The starting design is an antibody Fv that sits on a mostly helical face of a bacterial transcriptional repressor. All structures described here, and all gains, losses and ties, come from computation and not from measurement.

Target sequence: MNKTDKIKDLLLRNEIQPSLQRIKIYEFLLGNKTHPTADIIYNNINKELAIISKATVYNTLKLFVEKNIISEITIDNTESRYDYNTEFHGHFKCERCGELYDLHLQSDFLSSLNLDGYEIKNSHLYIKGICKKCKNIN

Starting design: VH: QVQLQQPGAELVKPGASVKLSCKASGYDFEFSYMNWVKQRPGQGLEWIGNIFPKIGGPHYNEKFKNKATLTVDTSSSTAYMQLSSLTSDDSAVYYCANNDLDSYYWGQGTLVTVSA VL: DIVMTQAAPSVPVTPGESVSISCRSSKSPQRIFGEDQLYWFLQRPGQSPQLLIYRVSNRFSGVPDRFSGSGSGTAFTLRISRVEAEDVGVYYCLQINGNLLTFGAGTKLELK

In silico complex, binder last:
């Protein structure tokens, strides 16, 4: 099977009917570790699919988050970013340059919090500060 | 050529945990489902769960939700299943198997024996 | 959630005979590209399972054409024409519905 057919299968198994727009948006997300915003996704997809609307992009991202095939990063109140990696991990935002970094966590991180007896629906770890690059600038 | 390499056997004590490995080659590990399947001696196949390595987010048969934990290491193309709180009922062969719509390939299986 | 029934736990057969193995699901398997997600496997003694038929009726690469699959809805059949000694083993059906996979209990094919 080619990658497009594998993406169609993944969408279908997660109760999402494939469409050209949905496949292209998901392909872009899977190829990008940059945590894009909806506008970045729109601008990139619009180069290939000039008829796509911003509303289609926003509605597609909402659907993908609802079906748990991407994660929404809400570290800032003004704008969401999106991440294909649905495994729990951390995000660091530099308040000087605005870069968003992935933080690797030990596999037992959540279990170390003694959450027995709780039903965990979602988990997020957000850290804000000054990144190494910006800390070294004078 | 698709290959899924599993250790032949694991001997473990009751109450312990074991982490079984499945090293994949010959296909795009990140873009294919990896499944785990249990088979007790002389019995049928039981699906435990799967994971899609690129995005994570494993899915489990409800029977195994509190027994098995599925993870992957994409850098080494290796899938893992941890079995916790082992009892004699967990003594079985455990297969990994990768699939898409048109294919289903199996490892050789790991015989887990839970014995004092 | 979904129960897969292979009503016959074993089927005796004479080499050269044709045999059919049944698989019934409590719910129709998911359809993808117009085909039900229903699979057939053979597990020979001492071996891992191997895929025979994918999505109801498609033979996997290297599977002899004496193996054929059919069915729709909740009822599916694997047919083996002119059974050979190497066909001895346990046959399992598998359904896929989203992210839930369910095996049947198996049907053992035995030589008389």
């Amino acid at each position: 099977m080619n990658k497009t057919d594998k993406i169609k299968d993944l969408l279908l198994r997660n109760e999402i009917q494939p469409s050209l727009q949905r496949i292209k948006i998901y392909e872009f997300l899977l190829g990008n570790k940059t945590h894009p915003t909806a506008d970045i996704i729109y601008n990139n997809i619009n180069k290939e699919l000039a008829i796509i609307s911003k509303a289609t992009v926003y509605n597609t991202l909402k659907l993908f988050v609802e079906k748990n095939i991407i994660s929404e990063i809400t570290i800032d109140n003004t704008e969401s970013r999106y991440d294909y990696n649905t495994e729990f991990h951390g995000h660091f935002k530099c308040e000087r340059c605005g870069e968003l970094y992935d933080l690797h966590l030990q596999s037992d991180f959540l279990s170390s919090l003694n959450l027995d007896g709780y039903e965990i629906k979602n988990s997020h770890l957000y850290i804000k500060g000054i990144c190494k690059k910006c800390k070294n600038i004078n | 050529q698709v290959q899924l390499q599993q250790p032949g056997a694991e001997l473990v004590k009751p109450g312990a945990s074991v982490k079984l490995s499945c090293k994949a080659s010959g296909y795009d590990f990140e873009f294919s489902y990896m499944n785990w399947v249990k088979q007790r001696p002389g019995q049928g196949l039981e699906w435990i769960g799967n994971i899609f390595p690129k995005i994570g987010g494993p899915h489990y048969n409800e029977k195994f939700k509190n027994k098995a934990t599925l993870t992957v290491d994409t850098s080494s193309s290796t899938a893992y299943m941890q079995l916790s709180s082992l009892t004699s009922d967990d003594s079985a062969v455990y297969y990994c198997a990768n699939n898409d719509l048109d294919s289903y390939y199996w490892g050789q299986g790991t015989l887990v024996t839970v014995s004092a | 959630d979904i129960v897969m029934t292979q009503a016959a736990p074993s089927v005796p057969v004479t080499p050269g005979e044709s045999v059919s193995i049944s698989c019934r699901s409590s719910k129709s398997p998911q359809r993808i590209f117009g085909e039900d997600q229903l699979y057939w496997f053979l597990q020979r003694p001492g071996q891992s399972p191997q895929l025979l038929i994918y999505r109801v009726s498609n033979r996997f690469s290297g599977v002899p054409d004496r193996f054929s699959g059919s069915g729709s809805g909740t009822a599916f059949t694997l047919r083996i024409s002119r059974v050979e000694a190497e066909d001895v083993g346990v046959y399992y059906c598998l359904q896929i519905n989203g992210n839930l996979l369910t095996f049947g209990a198996g049907t053992k094919l035995e030589l008389k």

Binder residues carry the prefix H: (heavy chain) or L: (light chain) and are numbered sequentially along each chain. Target residues have no prefix.

In CDR-H1, H:Asp28 forms a salt bridge with Lys3, H:Phe31 rests against Lys3 and Leu30, and H:Tyr33 lies along Arg13. CDR-H2 covers Leu10 and Leu30 and reaches the loop residues Ile69, Tyr84 and Thr86, while CDR-H3 meets Met1 and Asp9. The light chain contacts Lys8, Leu12 and Asn14.

## Trial 1: H:Phe31 and L:Ile96

This trial puts glutamine in place of H:Phe31 and tyrosine in place of L:Ile96. The phenylalanine lies against Lys3 and Leu30, with its backbone hydrogen-bonded to Lys6, and the isoleucine grazes Arg13.

The pair is expected to hurt badly. The variant cannot be placed reliably on the target, so no new contacts can be described. Glutamine may cover Leu30 poorly, or tyrosine may crowd Arg13.

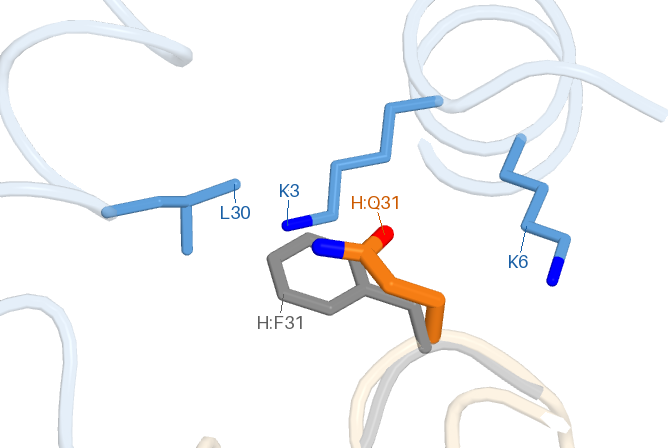
Glutamine (orange) in place of H:Phe31 (gray), laid onto the earlier pose, with target residues Lys3, Lys6 and Leu30 in blue. Each close-up shows one of several predicted models, with close polar atoms joined by dashes; only those that persist from model to model count as bonds in the text.

## Trial 2: H:Tyr33 and H:Gly56

Aspartate goes in place of H:Tyr33, which lies along Arg13, and lysine in place of H:Gly56, which just reaches Thr86.

These substitutions are also expected to hurt greatly, and no dependable pose emerges. Aspartate complements arginine in charge but lacks the broad surface of a ring. Replacing glycine could also strain the CDR-H2 loop.

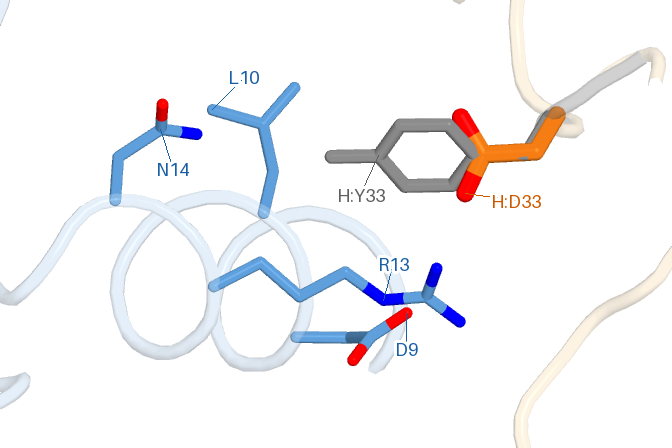
Aspartate in place of H:Tyr33, laid onto the earlier pose, with Asp9, Leu10, Arg13 and Asn14.

## Trial 3: H:Lys54 and L:Asn99

The substitutions are asparagine in place of H:Lys54 and arginine in place of L:Asn99. The lysine rests on Leu30 and Tyr84 and hydrogen-bonds to the Leu30 backbone. The original asparagine hydrogen-bonds to Asn14.

Together they are expected to hurt severely, leaving the binder's position uncertain. Asparagine is probably too short to reproduce the lysine's contacts, and arginine would bring positive charge near Arg13. Either could be responsible.

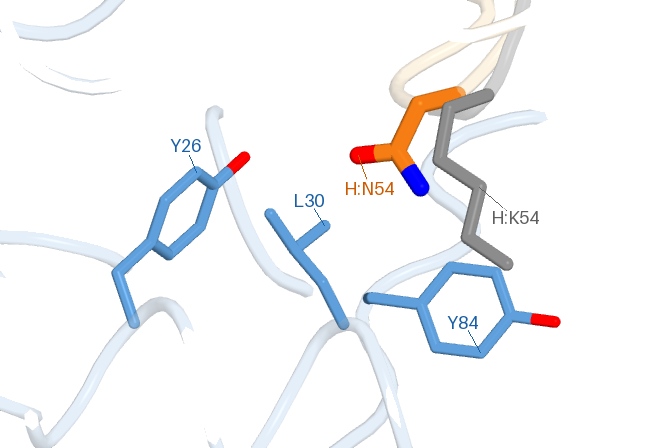
Asparagine in place of H:Lys54, laid onto the earlier pose, with Tyr26, Leu30 and Tyr84.

## Trial 4: L:Gln30 and L:Asn99

Here arginine stands in place of L:Gln30, which hydrogen-bonds to the Leu12 backbone, and glycine in place of L:Asn99, the partner of Asn14.

The change is expected to hurt. L:Arg30 finds no lasting contact, although L:Gly99 makes a backbone-to-backbone hydrogen bond with Arg13. Elsewhere, H:Tyr33 gains a hydrogen bond to Asn14 and H:Ile55 meets Tyr84, but contacts with Leu10, Leu12 and Leu30 are lost and H:Asp100 comes close to the like-charged Asp9. The lost nonpolar contact and the repulsion plausibly outweigh the gains.

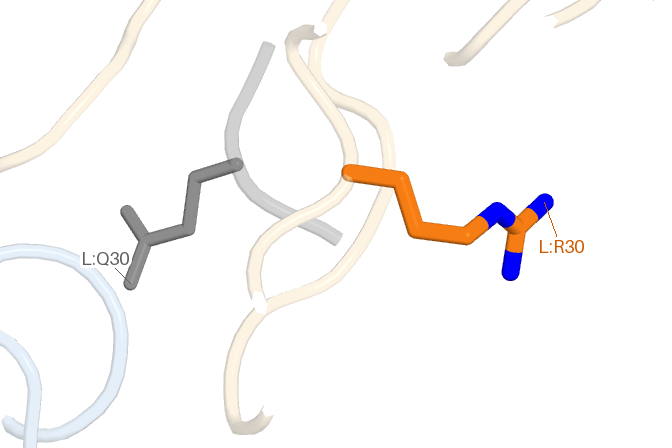
Arginine in place of L:Gln30, with the old binder laid onto the new pose and no target residue near enough to draw.

## Trial 5: H:Phe31 and L:Gly98

Proline is tried in place of H:Phe31, beside Lys3, Lys6 and Leu30, along with alanine in place of L:Gly98, which brushes Arg13.

The combination is expected to hurt a great deal, and it yields no trustworthy pose. Proline removes the aromatic ring and restricts a backbone that hydrogen-bonds to Lys6, though the loss of glycine's flexibility may also matter.

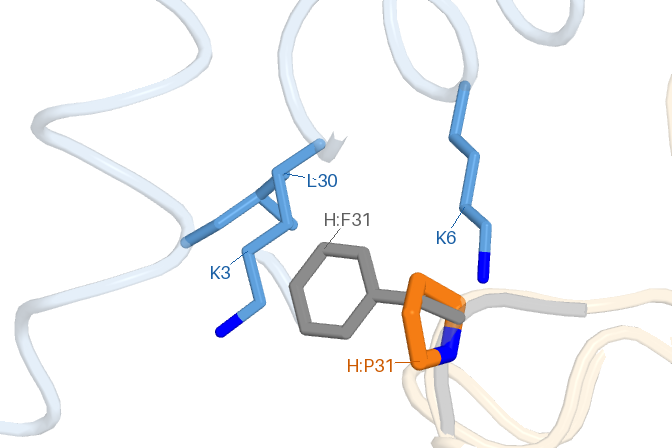
Proline in place of H:Phe31, laid onto the earlier pose, with Lys3, Lys6 and Leu30.

## Trial 6: H:Gly57 and L:Ile96

This trial places leucine in place of H:Gly57 and valine in place of L:Ile96. The old residues make only glancing contact, with Thr86 and Arg13 respectively.

The pair is expected to help, and both substitutions are carried forward in the best design so far. H:Leu57 lightly touches Asn14, Asn68, Ile69 and Thr86, while L:Val96 still grazes Arg13. H:Ile55 trades Leu10 for Tyr84, L:Gln30 settles against Leu12, and L:Ile32 gains Asp9. The benefit may come from this resettling, but neither substitution can be credited alone.

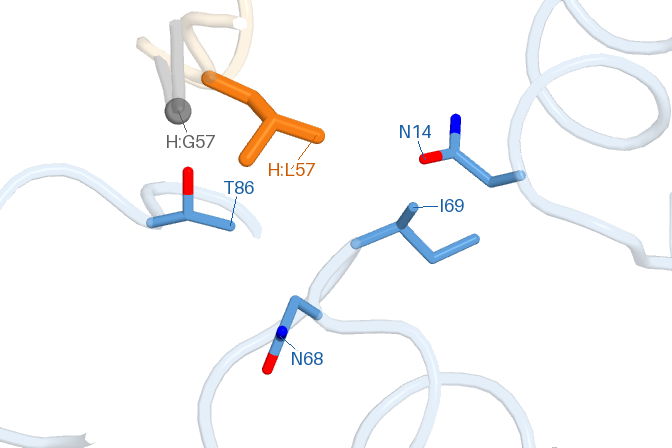
Leucine in place of H:Gly57, with Asn14, Asn68, Ile69 and Thr86.

## Trial 7: H:Phe31

The only substitution is histidine in place of H:Phe31, which still lies against Lys3 and Leu30 and bonds to Lys6 through its backbone.

By itself it is expected to hurt badly, and the binder no longer has a reliable placement. Histidine is aromatic but smaller and more polar than phenylalanine. The likely inference is that Leu30 and the hydrocarbon stem of Lys3 favor a broad nonpolar partner, which also fits the glutamine and proline variants.

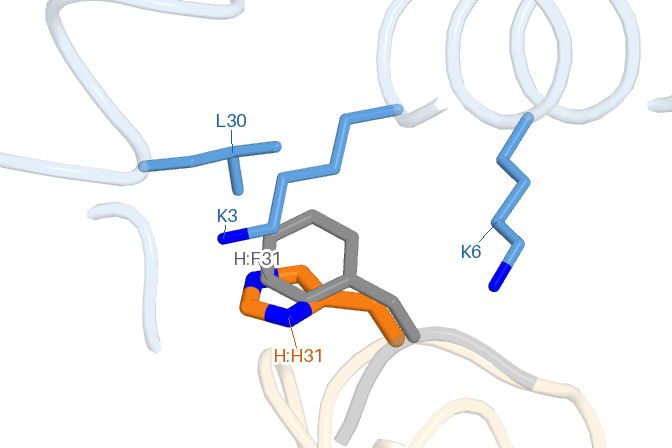
Histidine in place of H:Phe31, laid onto the earlier pose, with Lys3, Lys6 and Leu30.

## Trial 8: H:Ser32 and L:Asn99

Glutamate goes in place of H:Ser32, which grazes Lys6, and tyrosine in place of L:Asn99, which now only brushes Arg13 and Asn14.

This too is expected to hurt greatly, with no credible pose to inspect. Both new side chains are larger than the old ones, so crowding is one possible cause. A light contact does not guarantee spare room.

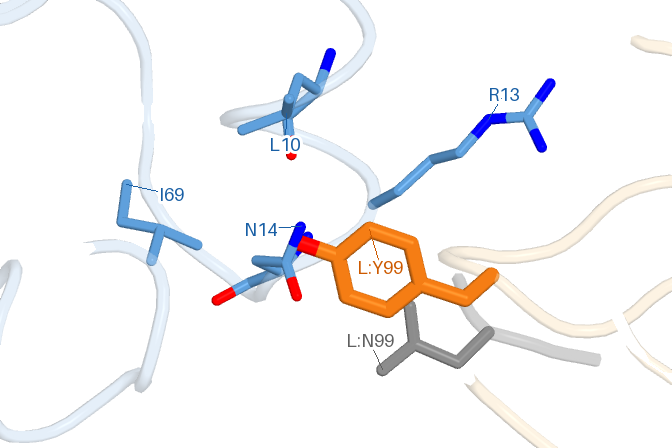
Tyrosine in place of L:Asn99, laid onto the earlier pose, with Leu10, Arg13, Asn14 and Ile69.

## Trial 9: H:Asn99

Glutamate is introduced in place of H:Asn99, a CDR-H3 residue that just reaches Arg13.

The substitution is expected to help, and it joins the best design so far. H:Glu99 forms a salt bridge with Arg13, while L:Gln30 loses its hydrogen bond to the Leu12 backbone. Glutamate's extra length and negative charge probably explain the gain. Unlike the aspartate of trial 2, it supplies that charge while leaving the H:Tyr33 ring in place.

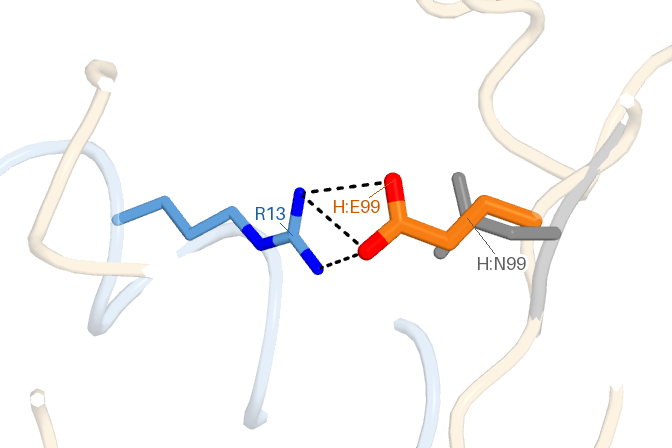
Glutamate in place of H:Asn99, with Arg13.

## Trial 10: H:Leu57 and L:Phe33

The substitutions are phenylalanine in place of H:Leu57 and histidine in place of L:Phe33. The leucine skims Asn14, Asn68, Ile69 and Thr86, and the original phenylalanine now rests on Met1 and Asp5.

The pair is expected to hurt severely. H:Phe57 lies against Asn68 and Thr86, with a backbone hydrogen bond to the latter, and L:His33 hydrogen-bonds to Asp9. H:Tyr33 and L:Gln30 also gain contacts. However, H:Leu101 loses Met1 and Asp5, and H:Ile55 loses Tyr84. Uncovering the target's N-terminal end may be costly, though the contacts do not fully explain so large a decline.

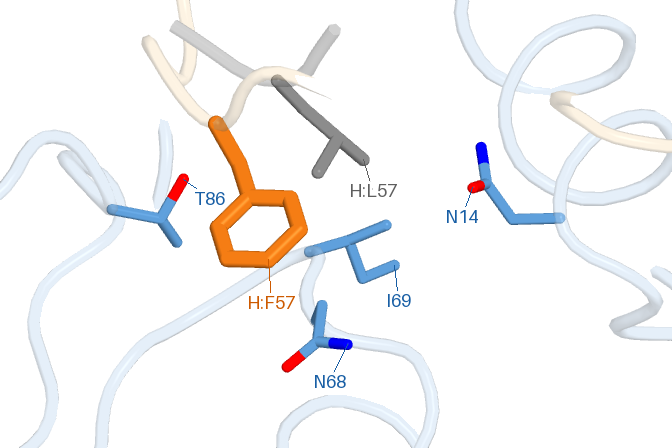
Phenylalanine in place of H:Leu57, with Asn14, Asn68, Ile69 and Thr86.

## Trial 11: L:Gln37

Tyrosine is tried in place of L:Gln37, which hydrogen-bonds to Asp9.

It is expected to make little difference and is not kept. L:Tyr37 preserves the hydrogen bond and adds contact with Asp9, and L:Gln30 regains its bond to the Leu12 backbone. A hydrogen-bond donor seems sufficient here, with no clear reward for added bulk.

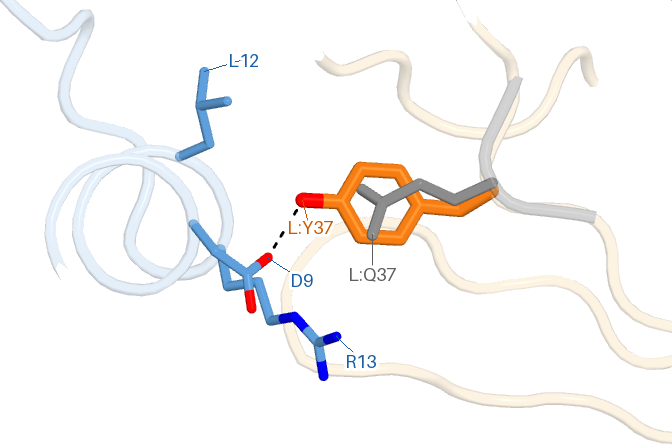
Tyrosine in place of L:Gln37, with Asp9, Leu12 and Arg13.

## Trial 12: H:Phe52

This trial puts tyrosine in place of H:Phe52, whose ring rests on Leu10.

The added hydroxyl is expected to hurt a great deal. H:Tyr52 still meets Leu10, but the pose shifts: H:Phe31 loses Leu30, H:Leu101 loses Asp5, and H:Asp102 loses Met1. The site probably accommodates a polar tip poorly, so that the binder moves at the expense of other contacts.

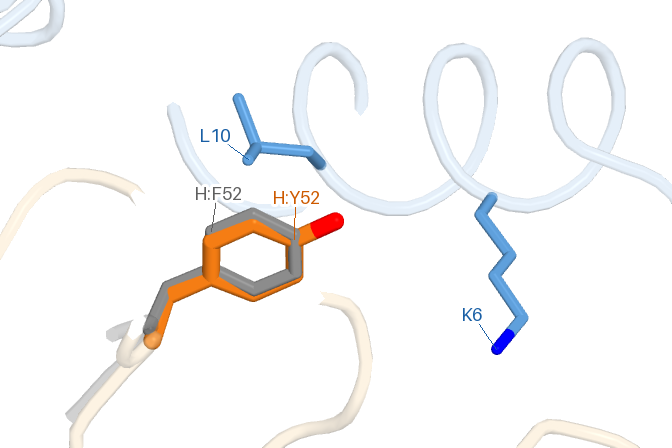
Tyrosine in place of H:Phe52, with Lys6 and Leu10.

## Trial 13: H:Leu57 and L:Leu101

Glycine goes in place of both H:Leu57, which skims Asn14, Asn68, Ile69 and Thr86, and L:Leu101, which grazes Arg13.

The effect is expected to be about neutral, so both leucines stay. H:Gly57 makes a backbone hydrogen bond to Thr86, and L:Gly101 has no persistent contact. H:Phe31 and H:Ser32 gain contacts with Lys6, and L:Asn99 hydrogen-bonds to Asn14 again. Neither leucine appears essential, which cautions against crediting H:Leu57 for the gain in trial 6.

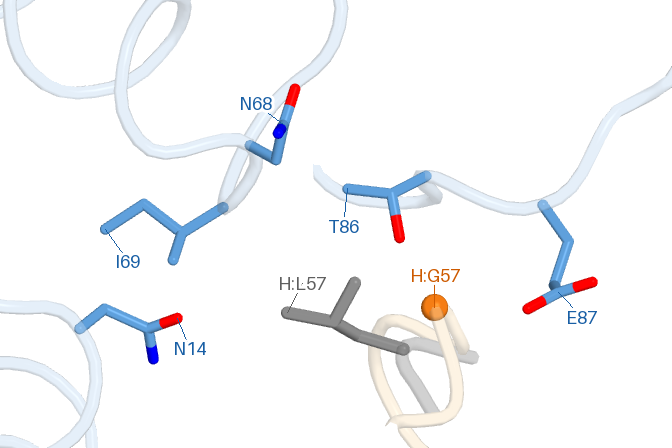
Glycine in place of H:Leu57, with Asn14, Asn68, Ile69, Thr86 and Glu87.

## Trial 14: H:Phe31 and H:Lys54

Tryptophan stands in place of H:Phe31, which contacts Lys3, Lys6 and Leu30, and asparagine in place of H:Lys54, which contacts Leu30 and Tyr84.

These substitutions are expected to hurt. H:Trp31 keeps the backbone bond to Lys6 and spreads over Lys3, Lys6, Ile7 and Leu30, consistent with a preference for a broad ring. H:Asn54 hydrogen-bonds to Lys33 but gives up the lysine's contacts, and H:Ile55 loses Ile69. The weakened CDR-H2 contact is a plausible cause, although tryptophan is not tested alone.

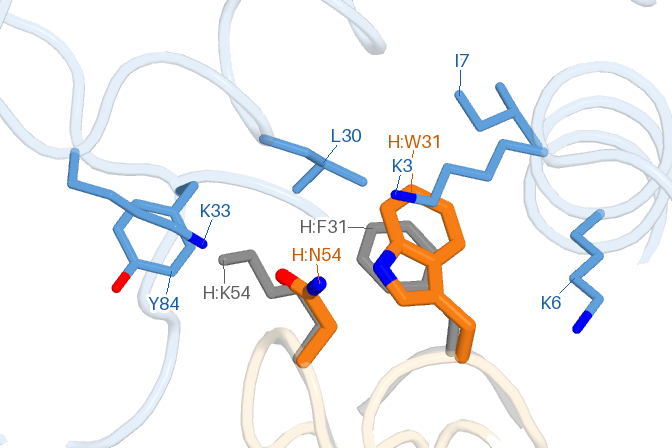
Tryptophan in place of H:Phe31 and asparagine in place of H:Lys54, with Lys3, Lys6, Ile7, Leu30, Lys33 and Tyr84.

## The resulting design

The best design overall comes from trial 9 and carries leucine in place of H:Gly57, glutamate in place of H:Asn99 and valine in place of L:Ile96. Together these are expected to help greatly relative to the start, and the interface is predicted with confidence.

Final design: VH: QVQLQQPGAELVKPGASVKLSCKASGYDFEFSYMNWVKQRPGQGLEWIGNIFPKIGLPHYNEKFKNKATLTVDTSSSTAYMQLSSLTSDDSAVYYCANEDLDSYYWGQGTLVTVSA VL: DIVMTQAAPSVPVTPGESVSISCRSSKSPQRIFGEDQLYWFLQRPGQSPQLLIYRVSNRFSGVPDRFSGSGSGTAFTLRISRVEAEDVGVYYCLQVNGNLLTFGAGTKLELK

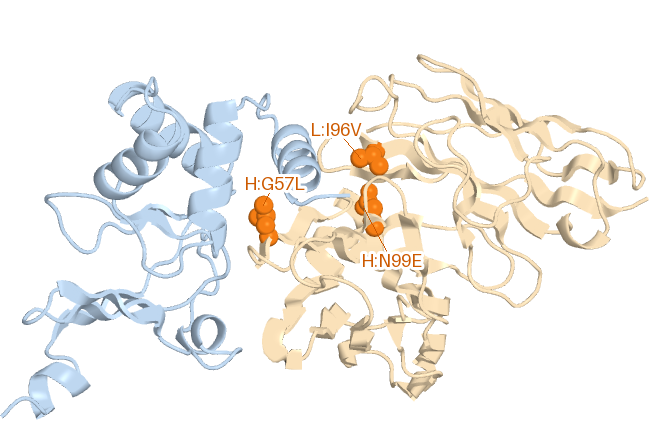
The final complex, with the target in pale blue, the binder in pale orange and the side chains that differ from the start as orange spheres.

## What this target wants

The predictions favor broad nonpolar rings over the target's exposed leucines, with H:Phe31 on Leu30 and Lys3, and H:Phe52 on Leu10. Beside them, they favor keeping the long H:Lys54 and the hydrophobic H:Ile55, which together engage Leu30, Ile69, Tyr84 and Thr86. H:Leu101 and L:Phe33 cover Met1 and Asp5, and L:Ile32 covers Leu12.

Around these contacts, the modelled interface pairs acids with the target's bases. H:Glu99 meets Arg13 alongside the H:Tyr33 ring, and H:Asp100 meets Lys6. Asp9 accepts a hydrogen bond from either glutamine or tyrosine at L:37.

The clearest changes to avoid, according to the predictions, are a smaller polar ring at H:31 and a hydroxyl on the ring at H:52. Shortening H:Lys54 and enlarging L:Asn99 also look unfavorable, although that evidence comes only from paired substitutions. Overall, the predictions favor adding a complementary charge where it displaces none of the established nonpolar contacts.